# Substitutions in a nanobody against an archaeal nucleotidyl transferase domain

The nanobody covered a mostly helical surface, rich in lysine and glutamate, on an archaeal polymerase nucleotidyl transferase domain-containing protein. All structures and binding outcomes described here were computed rather than measured.

Target sequence: MERKLTILKPFFEDPNRKYSIRELSRILKINHTTVRQYLNKLVKEGFLSFKKEGLYSFYRIVLSKKTLNLKLYYNLEKLRESGLIEALEKKYDLPVIVLFGSYSSATDDITSDVDLCLISNIEKEVSTEKYEKVLNRKVSIHKFNKKSWEKTKKLNPNLVNSICNGIVLSGELEVL

Starting nanobody: EVQLVESGGGLVQAGGSLRLSCVASGISLSGYAMAWYRQPPGNERDWVATIGYIFTKYADSVKGRFTVSRDNAKNTLYLQMNSLEPEDTATYYCWDPRNDIWGQGTLVTVSS

Predicted starting complex, target first:
Amino acid sequence: MERKLTILKPFFEDPNRKYSIRELSRILKINHTTVRQYLNKLVKEGFLSFKKEGLYSFYRIVLSKKTLNLKLYYNLEKLRESGLIEALEKKYDLPVIVLFGSYSSATDDITSDVDLCLISNIEKEVSTEKYEKVLNRKVSIHKFNKKSWEKTKKLNPNLVNSICNGIVLSGELEVL
Amino acid sequence: EVQLVESGGGLVQAGGSLRLSCVASGISLSGYAMAWYRQPPGNERDWVATIGYIFTKYADSVKGRFTVSRDNAKNTLYLQMNSLEPEDTATYYCWDPRNDIWGQGTLVTVSS
């Protein structure tokens, strides 16, 4: 399992890209033979597809339900590892935090934002720029206080619906 | 208490090398992202490098010359700086994302 996730990480970070064995060996710092063995196993298991283009062999992620579940696990672990969620919990004293949008459904690519809903009555500035370097993604924080969240439920139901289809990372989201 | 202590700075001639260390206490570096920043005299802090989960990333100005690494057993982050240029003169800081804290910094001066 752990070696499988290690090989898949470049594909999860940039799902629109194809990779050669040489590129993955360089990125992962794993020898060519080992990389090839795991790639071929992942093709057989349905996570990757293989295609030969002239003299070169290329691998691409297959975005099946099985693959997306594993990518979601990867996205959530990466978000936790970044320290962003823990920092927000400390800064805003146990706020409501919801991950929504493409990152929460694992349909994100390298150009996608990490969309967070943050509900707290604490009025502090949120700086995400340092965390964007860690996450290799832009971070978009949609901050509400309790009053503005109640207004948003009525005035922008499409946004509320998007947030409700997300993943609650901290606190309890109140929608009714 | 979480603390970050940088060391290894000093005066070096252009073309030379230095290795910076950041020792963490009160927090484990294992499995978490860490970063190096630098603040040139009279300027803002600039991002230098991040050691993350799968990718290590560098600012364009230091690519090929600087290498970030870590030793989990010693709970220490390193920055190997080669082919130093006068423009690399700065106070260098490590950053802990989880607590959003900095070390005290270590001064690197690169002479012509």

Numbering is sequential along each chain and follows no antibody scheme. Residues marked "target" belong to the target, and all others to the nanobody. Each candidate was made from, and compared with, the best design so far, called the template.

## 1. Lys57Leu/Pro97Thr/Asp100Ser

Lys57 in CDR2 hydrogen-bonded to target Asn136. In CDR3, Pro97 lay against target Tyr131 and made a backbone hydrogen bond to it, while Asp100 formed a salt bridge with target Lys130. The template was predicted to remain the better binder. Leu57 only touched target Asn136, Thr97 kept the backbone bond and added a hydrogen bond to target Ser82, and Ser100 had no stable partner. Lost polar contacts may have outweighed the gains.

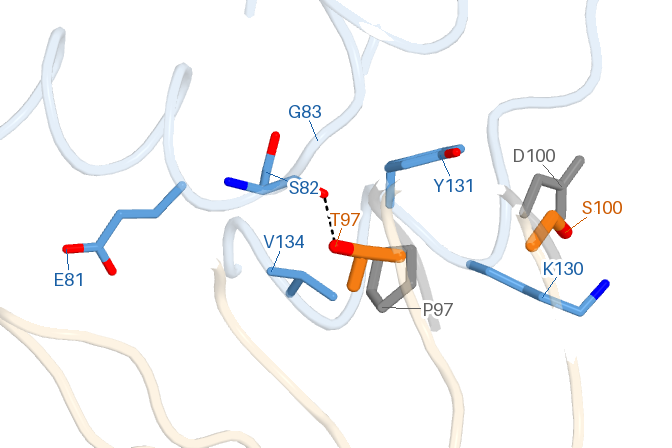
Pro97Thr and Asp100Ser, with old side chains gray, new ones orange, and target residues including Ser82, Lys130 and Tyr131 blue. Only one of the repeated predictions is pictured each time, with dashes for its possible hydrogen bonds; the text follows the consensus of the predictions, so the two can differ.

## 2. Phe55Tyr

Phe55 in CDR2 rested against target Glu13. With tyrosine there, the complex was expected to form about as readily, and the template was retained. Tyr55 met target Lys9 and hydrogen-bonded to the backbone of target Val134, apparently an even exchange.

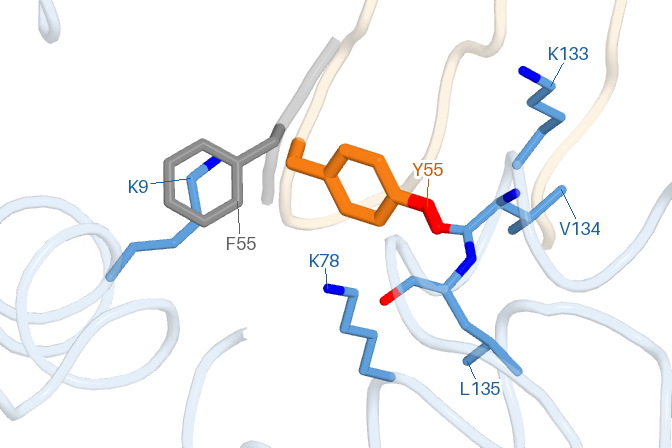
Phe55Tyr near target Lys9 and Val134, with the old binder overlaid on the new pose.

## 3. Asp100Gly

This substitution removed the carboxylate paired with target Lys130. Modelled with the target, the candidate appeared a far weaker binder and had no reliable placement. The lost salt bridge probably mattered, but candidate 1 had stayed docked without it, so glycine may also have loosened CDR3.

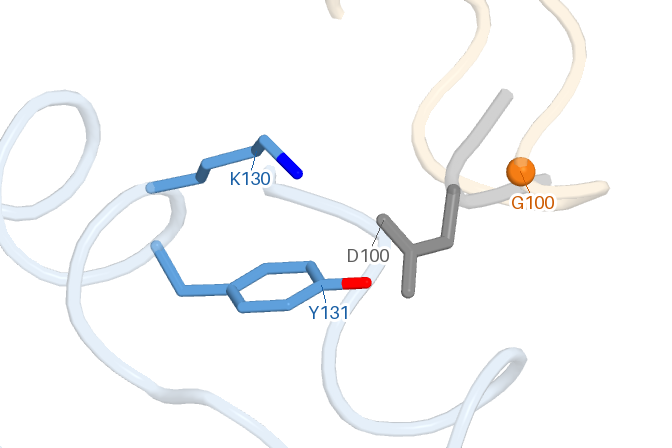
Asp100Gly beside target Lys130 and Tyr131.

## 4. Tyr32Trp/Ile54Thr/Asp100His

Tyr32 in CDR1 contacted target Glu81, Ile54 in CDR2 touched target Lys9, and Asp100 paired with target Lys130. Predicted binding was greatly diminished, and no dependable complex emerged. Removing the charge at position 100 was a plausible cause, though it could not be separated from the other changes.

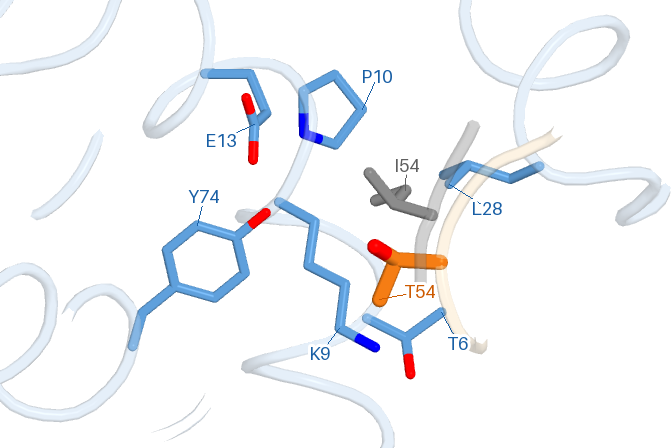
Ile54Thr near target Lys9, Pro10 and Glu13, overlaid on the template's pose.

## 5. Phe55His/Pro97Met/Arg98Thr

Phe55, Pro97 and Arg98 lay against target Glu13, Tyr131 and Gly83, respectively. Much weaker binding was computed for this candidate. Its position on the target was uncertain, so no new contacts could explain the result.

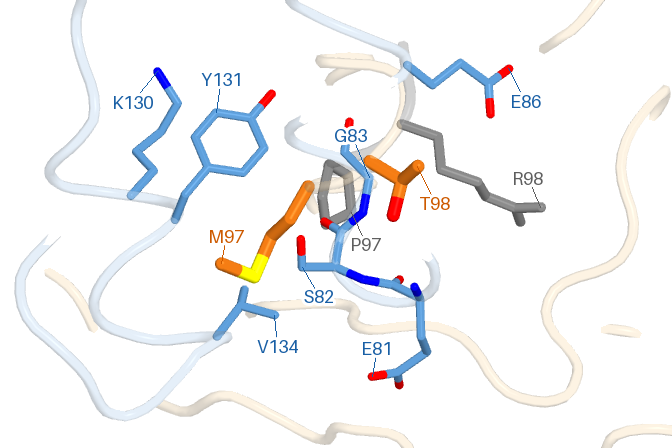
Pro97Met and Arg98Thr near target Gly83 and Tyr131, overlaid on the template's pose.

## 6. Pro97Val

Here only the proline against target Tyr131 was replaced. The substitution was predicted to weaken binding sharply, leaving no well-defined complex. The proline ring may have held CDR3 in a suitable shape. Threonine, similar in size to valine, had accompanied a smaller loss in candidate 1, perhaps because its hydroxyl offered a compensating hydrogen bond.

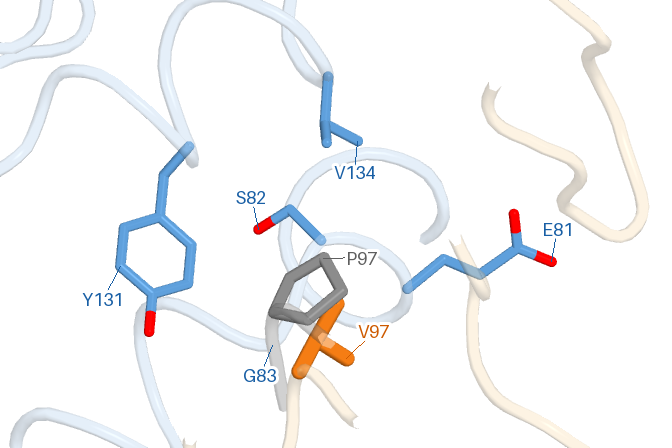
Pro97Val beside target Ser82, Tyr131 and Val134.

## 7. Tyr32His/Ala33Val/Asp100Trp

Tyr32 and Ala33 touched target Glu81 and Val134, respectively, and Asp100 paired with target Lys130. The template was predicted to be by far the better binder, and the candidate could not be placed reliably. Added bulk at positions 33 and 100, or the missing salt bridge, could have contributed.

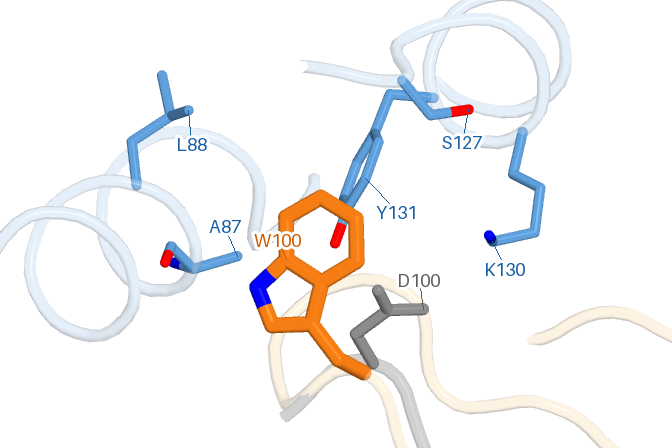
Asp100Trp near target Lys130 and Tyr131, overlaid on the template's pose.

## 8. Lys57Asp

This substitution reversed the charge of the residue hydrogen-bonded to target Asn136. The complex was expected to form more readily, and the candidate became the template. Asp57 formed salt bridges with target Lys9 and Lys78, suggesting that an acid suited these lysines better than another positive charge did. Elsewhere, Ile54 left target Lys9 for a backbone hydrogen bond to target Glu81, and framework Tyr37 bonded to the backbone of target Lys130.

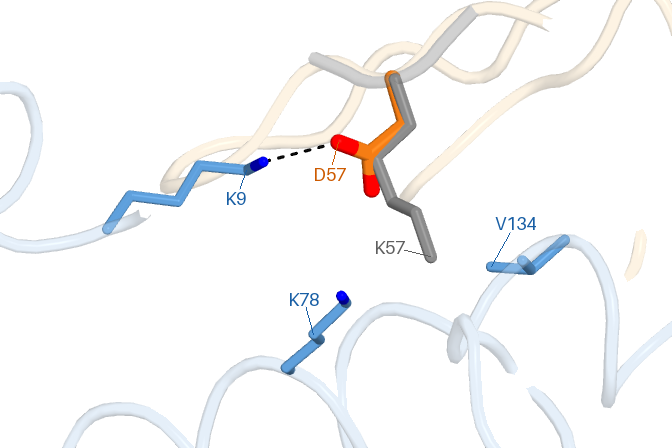
Lys57Asp near target Lys9 and Lys78, with the old binder overlaid on the new pose.

## 9. Gly31Tyr/Gly52Arg/Phe55Tyr

In the new template, Gly31 made a backbone hydrogen bond to target Arg80, Gly52 grazed target Glu81, and Phe55 sat among target Lys9, Lys78, Glu81 and Val134. The modelled candidate appeared a stronger binder, and all three substitutions were carried forward.

Tyr31 hydrogen-bonded to target Glu77 and leaned on target Glu81. Arg52 formed a salt bridge with target Glu81 and a hydrogen bond to target Tyr74, although it approached the like-charged target Lys78. Tyr55 met target Leu5, Lys9 and Tyr74. Side chains at the two former glycines probably filled unused space, but no substitution was isolated on this template.

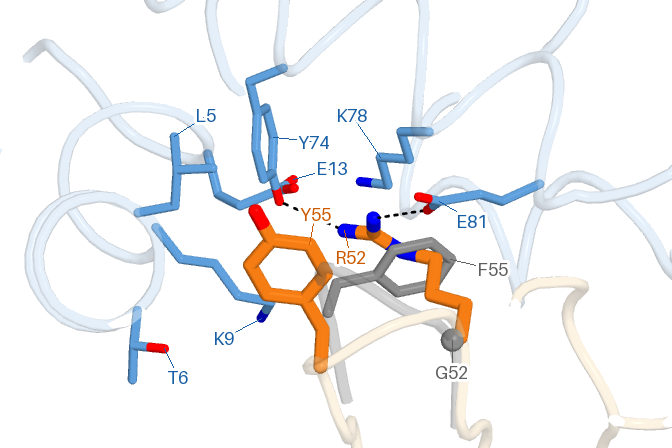
Phe55Tyr and Gly52Arg among target Lys9, Tyr74, Lys78 and Glu81.

## 10. Tyr32Trp/Tyr53Asp/Tyr55Phe

Tyr32 only brushed target Arg80 and Glu81, Tyr53 hydrogen-bonded to target Glu2, and Tyr55 contacted target Leu5, Lys9 and Tyr74. Predicted binding was enhanced, and this candidate became the template.

Trp32 spread across target Glu81, Gly83 and Glu86, while Phe55 settled against target Lys9, Pro10 and Glu13. Asp53, despite lying near target Glu81, formed a salt bridge with target Lys9, which Asp57 released. Broader aromatic packing and the relocated charge pair may have acted together.

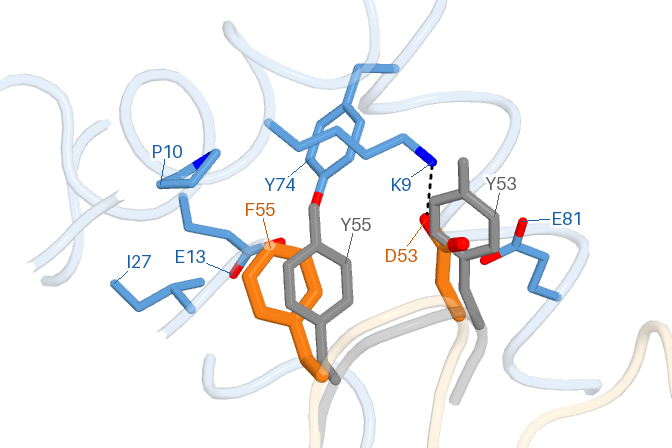
Tyr55Phe and Tyr53Asp near target Lys9, Pro10, Glu13 and Glu81, with the old binder overlaid on the new pose.

## 11. Tyr31Phe/Ala33Gly/Asp53Asn

Tyr31 rested on target Glu81, Ala33 shared a backbone hydrogen bond with that residue and touched target Val134, and Asp53 paired with target Lys9. Far weaker binding was computed, with no trustworthy docked arrangement. Each change was small, but together they removed a hydroxyl, a methyl group and a charge, any of which might have mattered.

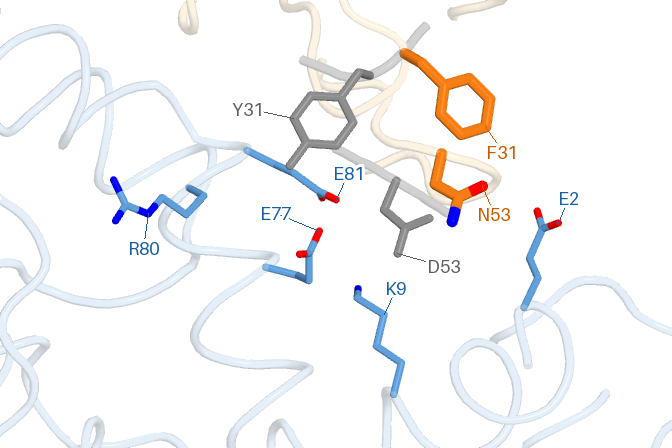
Tyr31Phe and Asp53Asn near target Lys9, Glu77 and Glu81.

## 12. Thr50Gln/Phe55Gln/Asp57Leu

Thr50 contacted target Val134, Phe55 covered target Lys9, Pro10 and Glu13, and Asp57 now only skimmed target Asn136. These CDR2 substitutions were predicted to weaken binding greatly, and the complex was poorly defined. Flexible, polar glutamines may have been poor replacements at two packing positions.

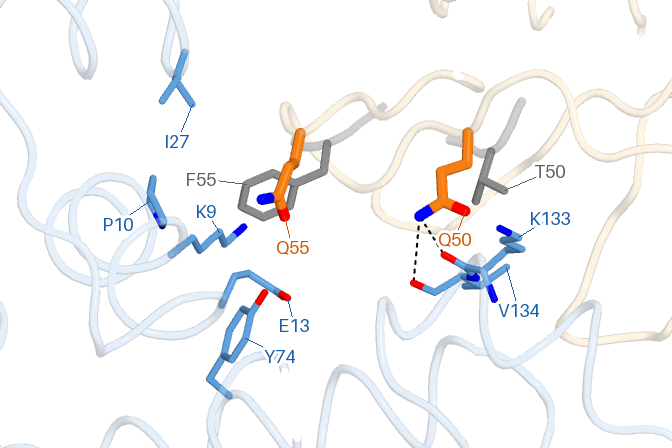
Phe55Gln and Thr50Gln near target Lys9, Pro10, Glu13 and Val134.

## 13. Trp95Val/Pro97Leu/Asn99Trp

In CDR3, Trp95 lay against target Lys130 and Tyr131, Pro97 contacted target Ser82 and Tyr131, and Asn99 hydrogen-bonded to target Lys90. The template was predicted to remain much the better binder. The candidate found no clear orientation, consistent with the earlier sensitivity of Pro97, although the other two changes could also have contributed.

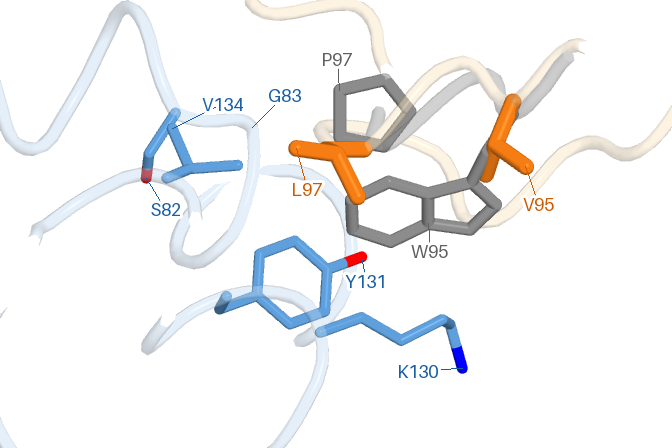
Pro97Leu and Trp95Val near target Ser82, Lys130 and Tyr131, overlaid on the template's pose.

## 14. Asp57Glu/Trp95Leu/Asp100Asn

Asp57 made marginal contact with target Asn136, while Trp95 and Asp100 both engaged target Lys130. The complex was expected to form far less readily, and its geometry was unresolved. Removing both an aromatic face and a negative charge from around that lysine was a likely explanation.

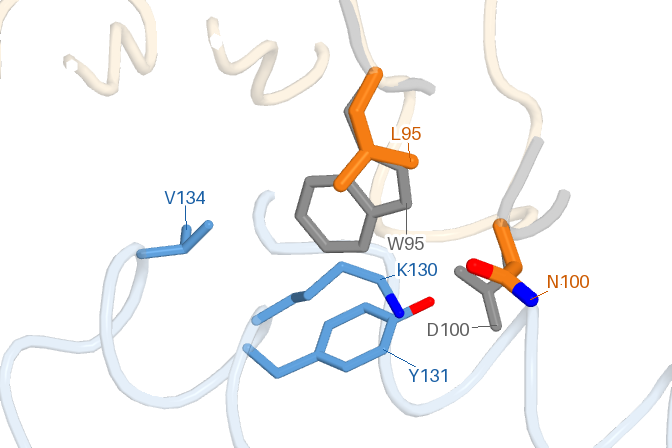
Trp95Leu and Asp100Asn near target Lys130 and Tyr131, overlaid on the template's pose.

## 15. Tyr31Ala/Arg52Tyr/Asn99Asp

Tyr31 touched target Glu81, Arg52 formed salt bridges with target Glu13 and Glu81, and Asn99 hydrogen-bonded to target Lys90. In the model, the candidate appeared a much weaker binder. Ala31 and Asp99 made no lasting contacts, while Tyr52 lay against target Lys78 and hydrogen-bonded to target Asn136. These contacts apparently could not make up for the interactions lost at the three positions.

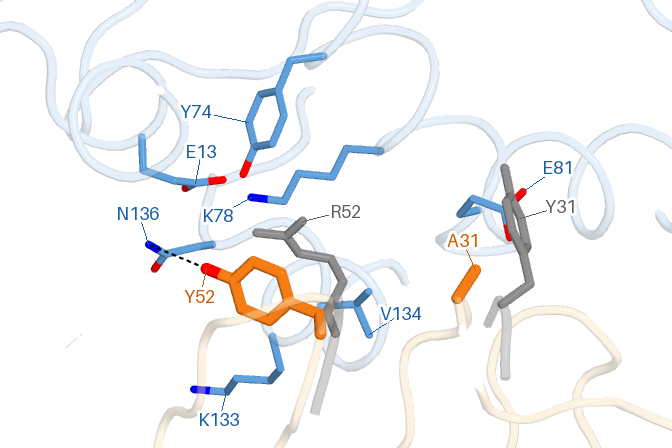
Arg52Tyr and Tyr31Ala with target Glu13, Lys78, Glu81 and Asn136.

## The final design and the target's preferences

Candidate 10 was the best overall and was predicted to bind far better than the starting nanobody. It carried Gly31Tyr/Tyr32Trp/Gly52Arg/Tyr53Asp/Lys57Asp, with position 55 restored to phenylalanine.

Final sequence: EVQLVESGGGLVQAGGSLRLSCVASGISLSYWAMAWYRQPPGNERDWVATIRDIFTDYADSVKGRFTVSRDNAKNTLYLQMNSLEPEDTATYYCWDPRNDIWGQGTLVTVSS

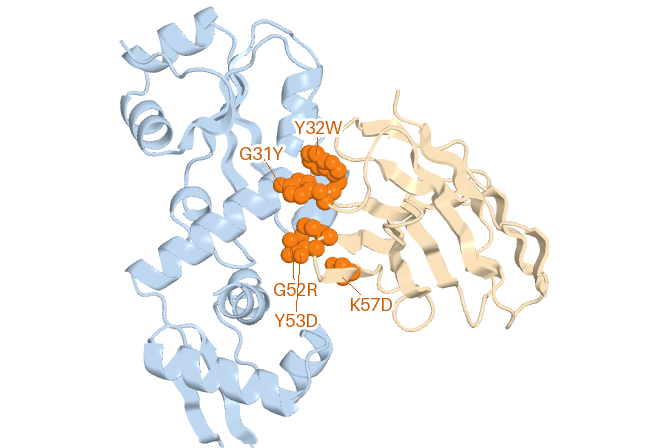
The final complex, with the target pale blue, the binder pale orange, and side chains that differ from the start as orange spheres.

In CDR1, the predictions favored aromatic residues at positions 31 and 32 over target Glu81, with alanine retained at 33 beside target Val134. In CDR2, they favored complementary charges: Arg52 between target Glu13 and Glu81, and Asp53 at target Lys9, alongside an aromatic ring at 55. These preferences came mostly from combined substitutions. Aspartate at 57 helped on its own, although its salt bridges did not persist in the final model.

The predictions also favored leaving CDR3 intact, with Trp95 and rigid Pro97 against target Tyr131, polar Asn99 at target Lys90, and acidic Asp100 at target Lys130. The clearest changes to avoid were Pro97Val and Asp100Gly, each strongly disfavored alone. Combinations that removed the rings at 55 or 95, or the charges at 52 or 53, were also predicted to bind far more weakly.